# Nanobody variants against a Bacillaceae DUF4258 domain-containing protein

Target sequence: MKERERGRLRNDHMKAYWEKEMEAIREVVLSGENILSSHIINQMNKRNISVQEVAATLLNGKIVEGYDIGDYSGYRNPNIFRTVVCELRENYYVIVGLALSYSGSTIKIENFNTVYSRNNFTKKIQCLISY

Starting nanobody (numbered sequentially along the chain): QVQLVESGGGLVQPGRSLRLSCAASGYIVRLYIMAWYRQAPGKQRELVASIFPDGSTRYADSVKGRFTISRDNGKNTVYLQMNSLKPEDTAVYYCNVRNQNYWGQGTQVTVSS

Predicted complex (target, then binder):
């Protein structure tokens, strides 16, 4: 509970940085670099999410949640984490969890941690994306 | 770098039709959620219609059944066909990429007797 509340407050303060990160993510997608592993492709197939939907989410979506290295005592991931959400059509949302790394000012997508969809979304998700 | 140029507005009588065009450069329109917005004097800009990368569309309730958004990927252009125009449709109409902060000059639509 306290970690969730602290994470939410941090997310609100980090939104300006996330807009810059979204620009970089879009550039990676437009470059055509193949960044999908067999694991995430299998997850996408199980959930009926196409490569085109993931690309559209990254080109049109926004970061709504994220954690940096050391943000919580329990967060030990060597990469930063970002959740990108996009409504791709009426009442259909795709959510993509990304691990990112920095090399100087350059951002690299290291991994797709999760990809899933929702036909409707909870009050929590709606509040996050309305910003 | 990104340019969206709206055209096709004008002065028309109620019940008539207009077709707006949005020529895009710097974006490949099929990859983005493209949208039409409108703003009447003293009012907030409102979303009118969207076309998604998969070709599906969404409309504001006030224009459903009267307006149609479409695109021509070969011409990299988005259209808004506006039928059965009403005085309440009077506004400056803007084309934009959803979740982006780029606005063209807009095109004026005036519906008056």
């Amino acid at each position: 509970m306290k970690e969730r509340e602290r994470g939410r407050l941090r997310n609100d303060h980090m939104k300006a940085y996330w807009e810059k990160e979204m620009e970089a993510i879009r550039e990676v997608v437009l470059s055509g670099e193949n960044i999908l592993s067999s694991h995430i492709i299998n997850q996408m197939n199980k959930r009926n999410i196409s490569v085109q939907e993931v690309a559209a989410t990254l080109l049109n979506g926004k970061i709504v949640e994220g954690y940096d290295i050391g943000d919580y005592s329990g967060y030990r991931n060597p990469n930063i984490f970002r959740t990108v959400v996009c409504e791709l059509r009426e009442n259909y949302y795709v959510i993509v969890g990304l691990a990112l790394s920095y090399s100087g000012s350059t951002i690299k997508i290291e991994n797709f941690n999760t990809v899933y969809s929702r036909n409707n979304f909870t009050k929590k998700i709606q509040c996050l994306i309305s910003y | 770098q990104v340019q969206l140029v709206e055209s096709g507005g004008g002065l028309v009588q109620p019940g008539r039709s207009l077709r707006l065009s949005c020529a895009a450069s710097g974006y490949i329109v099929r990859l983005y959620i493209m949208a039409w917005y409108r703003q009447a004097p003293g009012k907030q800009r409102e979303l009118v219609a969207s076309i998604f990368p998969d070709g599906s569309t969404r409309y504001a309730d006030s224009v459903k059944g009267r307006f149609t958004i479409s695109r021509d990927n070969g011409k990299n252009t988005v259209y808004l066909q506006m039928n059965s125009l009403k005085p309440e449709d009077t506004a400056v109409y803007y084309c934009n990429v959803r979740n982006q902060n780029y606005w063209g000059q807009g095109t004026q639509v005036t519906v008056s007797s």

All structures and binding outcomes here were computed, not measured.

## The binder's CDR1 and CDR3

The first variant was Tyr32→Trp, at a CDR1 residue that grazed target Leu30, Leu59 and Asn60. Introducing it lowered the binder's predicted affinity, and Tyr32 stayed. No reliable pose emerged, so the larger indole ring may have been a poor fit for this spot.

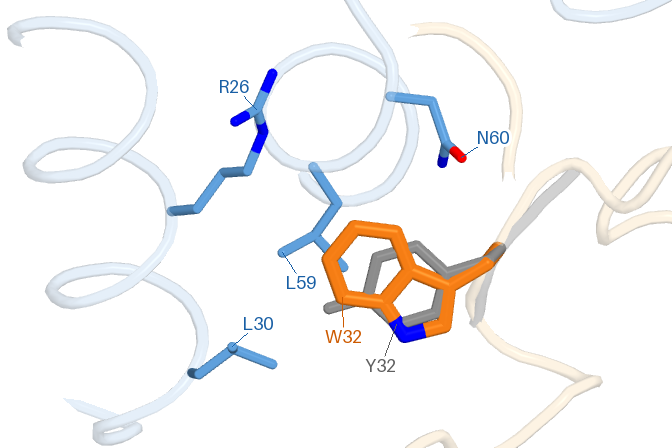
Tyr32→Trp beside target Arg26, Leu30, Leu59 and Asn60, with the old side chain gray, the new one orange and target residues blue. In every panel, a dashed line is a polar contact in that particular model; a bond that most other predictions lack is treated as absent in the text.

Tyr102→Lys replaced a CDR3 residue with no consistent target contact. It strengthened predicted binding, and this variant became the working design. Lys102 made no consistent contact either, although binder Tyr32 now packed against target Leu59. A positive charge might suit the glutamate-rich target surface, but no direct interaction explained the gain.

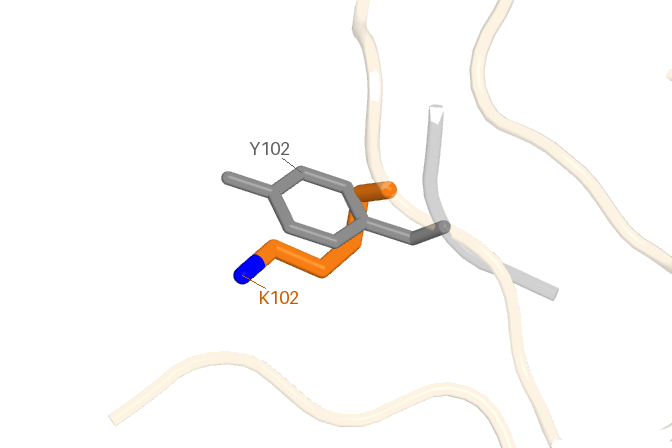
Tyr102→Lys, with no target residue near enough to draw.

## CDR2 and the target's Glu87–Glu90 segment

Arg58→Lys changed a CDR2 residue that formed a salt bridge with target Glu87. The mutation appeared to improve modelled binding and was kept. Lys58 preserved the bridge and also lay against target Glu90, suggesting that its flexible, positive side chain sat well between the two acids.

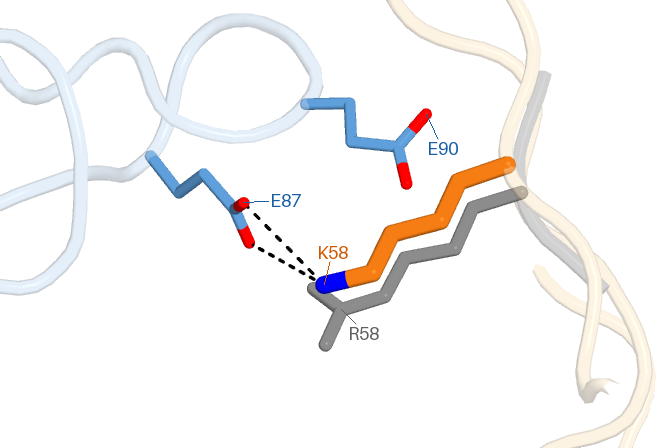
Arg58→Lys with target Glu87 and Glu90.

Ser56→Glu altered a CDR2 residue that only brushed target Arg89. Predicted binding fell far below that of the working design, so Ser56 stayed. Glu56 put a negative charge close to target Glu90, and binder Lys58 lost its packing on that residue. Repulsion between the carboxylates was the likely cause.

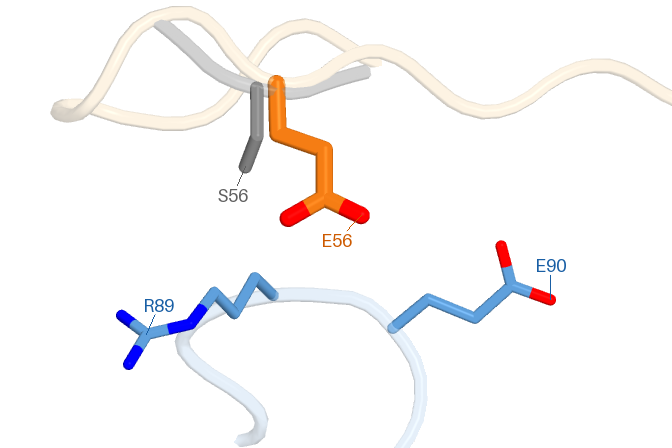
Ser56→Glu with target Arg89 and Glu90.

The next variant combined Ile33→Phe, Phe52→Tyr and Ser56→Gly. In CDR1, Ile33 had packed on target Asn60 and hydrogen-bonded to it through its own backbone. In CDR2, Phe52 had rested on target Leu88 and Arg89, and Ser56 had grazed Arg89. Together the mutations left the binder's predicted hold much looser, and none was kept. The complex could not be modelled with confidence. Larger side chains at two packing positions may have crowded the interface, but no single mutation could be blamed.

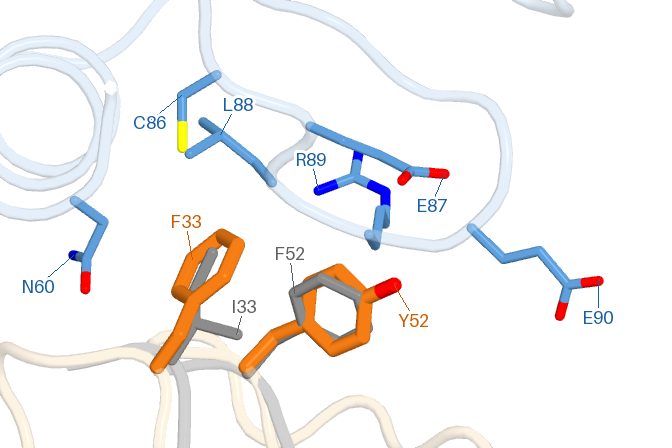
Phe52→Tyr and Ile33→Phe with target Asn60 and the Cys86–Glu90 segment.

## Around target Leu59 and Asn60

Pro53→Leu changed a CDR2 residue in light contact with target Asn60. With this mutation the working design was outperformed in predicted binding, and Leu53 was carried forward. The leucine only skimmed target Ala56, Asn60 and Leu88, but binder Ile33 gained packing on target Leu88, Phe52 on target Glu90, and Asn99 on target Gly61. Binder Asp54 lost its salt bridge to target Arg89. Replacing the rigid proline may have let the loops settle closer, outweighing that loss.

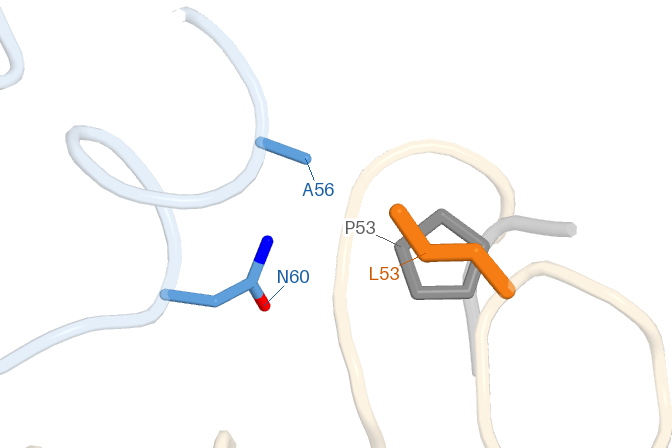
Pro53→Leu with target Ala56 and Asn60.

Gln100→His replaced a CDR3 residue that packed against target Arg26. Introducing it kept predicted affinity about the same, and it was not adopted. His100 retained the packing and hydrogen-bonded to the backbone of target Leu59, while binder Asn101 gained a hydrogen bond and packing with target Glu19. The new polar contacts may only have repaid the cost of displacing water.

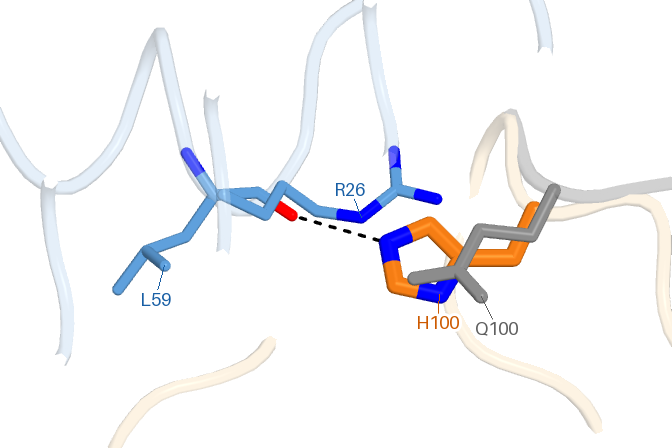
Gln100→His with target Arg26 and Leu59.

Ile33→Pro changed the CDR1 residue that packed on target Asn60 and Leu88 and made a backbone hydrogen bond to Asn60. It greatly weakened predicted binding and was discarded. No dependable pose was found. Proline lacks a backbone NH and restricts loop shape, so it could have disrupted both the bond and the packing.

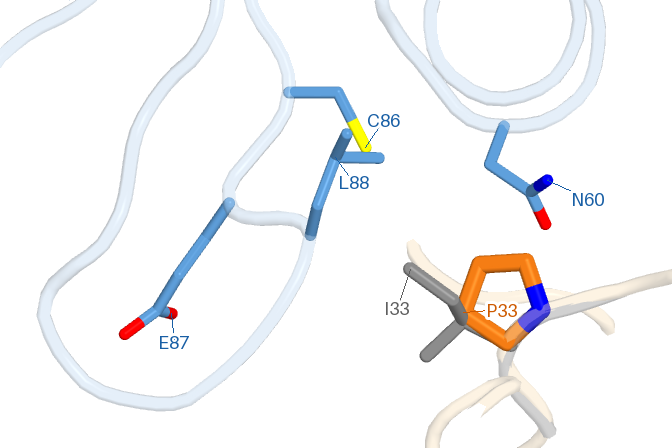
Ile33→Pro, laid onto the earlier design's pose, with target Asn60, Cys86, Glu87 and Leu88.

Tyr32→Ile replaced the CDR1 ring that now rested on target Leu59. It appeared to impair modelled binding severely, and Tyr32 stayed. The variant had no trustworthy pose. Taken with the tryptophan result, this suggested that hydrophobicity alone was not enough and that tyrosine's shape or hydroxyl mattered.

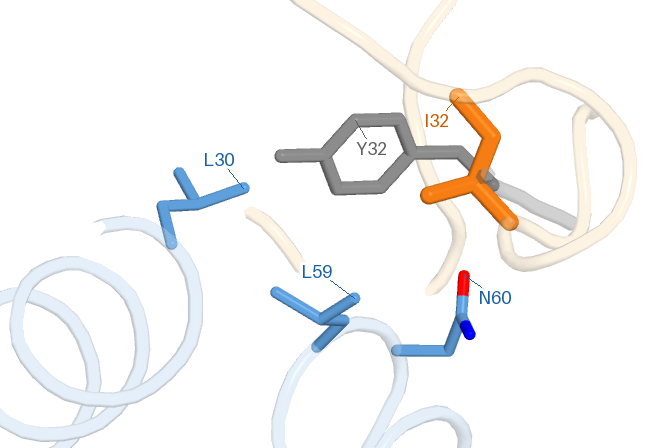
Tyr32→Ile with target Leu30, Leu59 and Asn60.

## Along the target's Asn60–Lys62 and Glu87–Glu90 segments

Thr57→His changed a CDR2 residue that just reached target Glu90. Predicted binding was roughly flat against the working design, which kept Thr57. His57 made the same marginal contact, so this side chain probably contributed little.

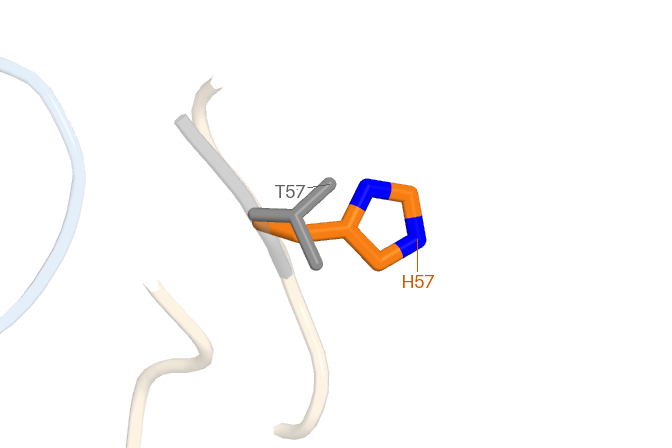
Thr57→His, with no target residue near enough to draw.

Phe52→Pro replaced the CDR2 ring that lay across target Glu87, Leu88, Arg89 and Glu90. It left the predicted hold on the target far looser and was dropped. Modelling gave no convincing pose. Proline could not cover the same broad surface, and it may also have distorted the loop.

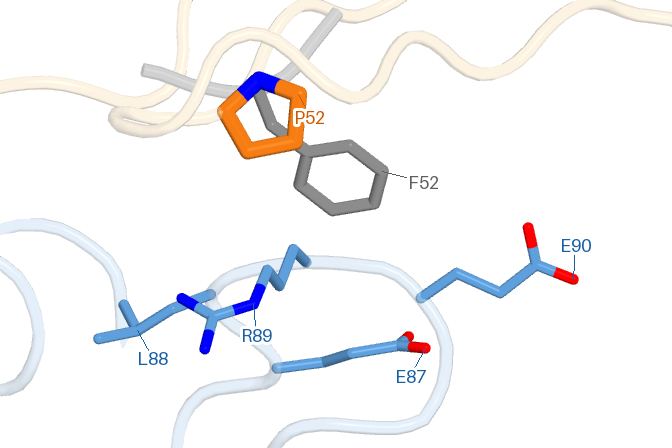
Phe52→Pro with target Glu87, Leu88, Arg89 and Glu90.

Asn99→Ser shortened a CDR3 residue that hydrogen-bonded to the backbone of target Asn60 and packed on target Gly61 and Lys62. The working design remained the better predicted binder, so Asn99 stayed. Ser99 kept the hydrogen bond and packed on Asn60 and Gly61, but no longer on Lys62. Asparagine's longer reach probably accounted for the difference.

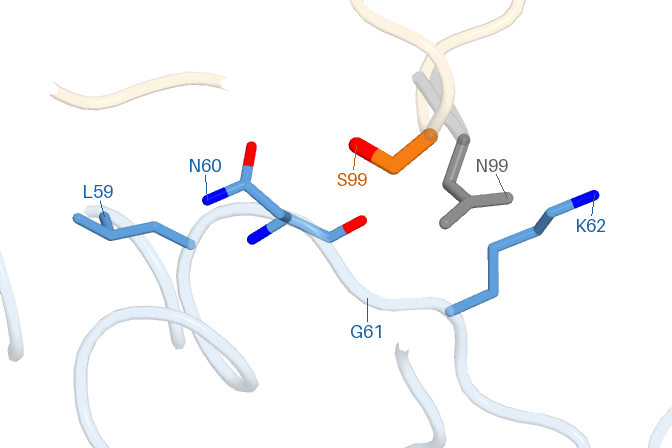
Asn99→Ser with target Leu59, Asn60, Gly61 and Lys62.

Asp54→Gly removed a CDR2 side chain that by now only grazed target Arg89. Introducing it lowered predicted affinity, and it was set aside. Gly54 had no consistent target contact, and binder Ile33 lost its packing on target Leu88. The aspartate may have steadied the loop or supplied a weak attraction to Arg89.

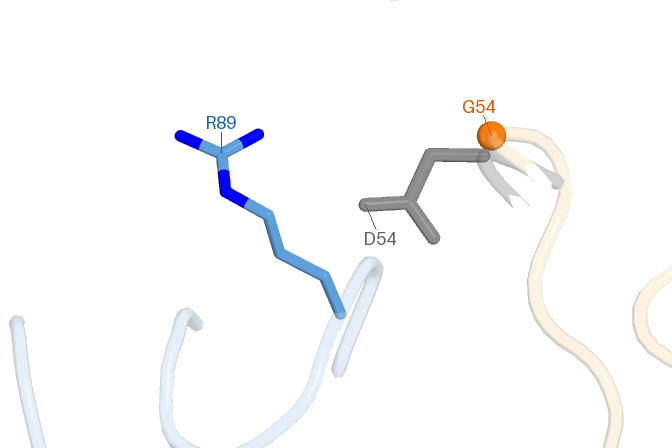
Asp54→Gly with target Arg89.

## Facing the target's helices

Tyr32→Asp put a charge on the CDR1 residue that packed against target Leu59. It sharply weakened predicted binding, and Tyr32 was retained. The pose was again uncertain. A short carboxylate is a poor partner for leucine, and like tryptophan and isoleucine it probably could not reproduce tyrosine's fit.

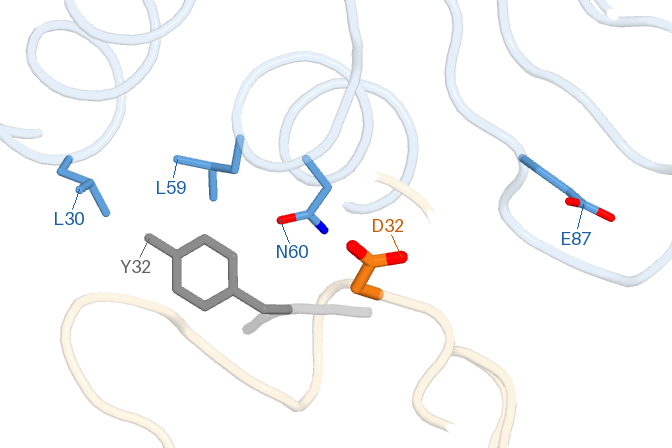
Tyr32→Asp with target Leu30, Leu59, Asn60 and Glu87.

Asn101→Asp changed a CDR3 residue that lightly touched target Glu19. It appeared to have little effect on modelled binding and was not kept. Asp101 had no consistent contact, so it may have stayed far enough from Glu19 to escape repulsion.

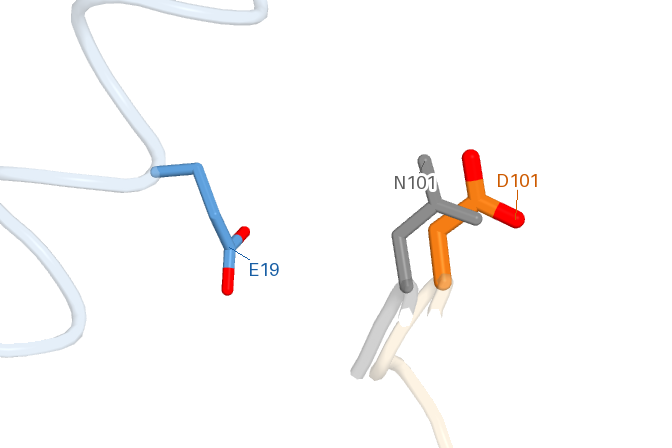
Asn101→Asp with target Glu19.

Another variant combined Ile28→Pro in CDR1, Lys58→Arg in CDR2 and Gln100→His in CDR3. Ile28 had no consistent target contact, Lys58 formed a salt bridge with target Glu87 and packed on target Glu90, and Gln100 packed on target Arg26. Predicted binding went up against the working design, and all three mutations were kept.

Pro28 also lacked a consistent contact, and Arg58 kept the Glu87 bridge without the Glu90 packing. His100 packed on Arg26 and hydrogen-bonded to both that residue and the backbone of target Leu59. Binder Gln1 and Asn101 gained hydrogen bonds to target Glu27 and Glu19, respectively. Binder Tyr27 packed on target Leu30, while Tyr32 lost its packing on Leu59. Pro28 may have reshaped CDR1, but it was never tried alone, and His100 alone had changed little, so the gain could only be assigned to the combination.

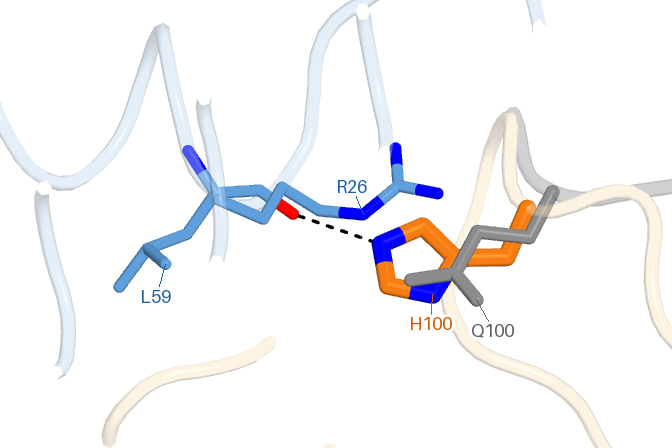
Gln100→His, from the combined variant, with target Arg26 and Leu59.

## The interface as a whole

That variant was the best overall, with a confidently modelled interface and far stronger predicted binding than the start. It carried Ile28→Pro, Pro53→Leu, Gln100→His and Tyr102→Lys, with position 58 back to arginine. In this model, binder Lys102 formed a salt bridge with target Glu23.

Final nanobody: QVQLVESGGGLVQPGRSLRLSCAASGYPVRLYIMAWYRQAPGKQRELVASIFLDGSTRYADSVKGRFTISRDNGKNTVYLQMNSLKPEDTAVYYCNVRNHNKWGQGTQVTVSS

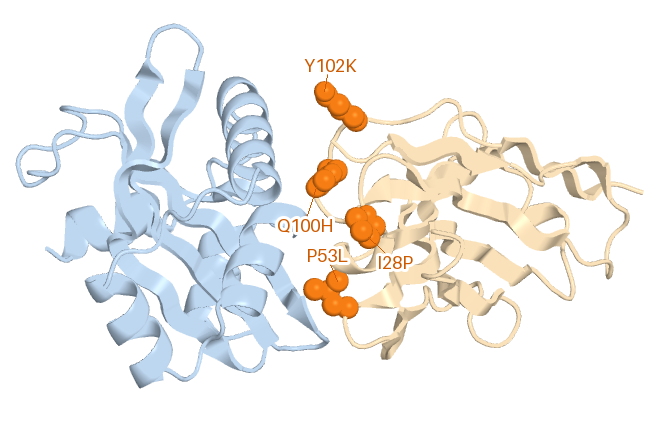
The final complex, with the target pale blue, the binder pale orange and side chains that differ from the start as orange spheres.

The predictions favored a binder anchored on target Asn60, through backbone hydrogen bonds from Leu31 and Ile33 and a bond from Asn99, which also reached target Gly61 and Lys62. Around that anchor they favored tyrosine at binder position 32, isoleucine at 33, leucine over proline at 53, and Phe52 lying on target Leu88 and Arg89. Positive side chains suited the acidic edges, with lysine or arginine at 58 for target Glu87 and lysine at 102 for target Glu23. Polar contacts from binder Gln1, His100 and Asn101 and packing from Tyr27 accompanied the best design, though their separate value was unproven.

The predictions disfavored proline at binder positions 33 and 52, every tested replacement of Tyr32, shortening Asn99 or Asp54, and a negative charge at 56 beside target Glu90. Positions 57 and 101 tolerated the one mutation tried at each.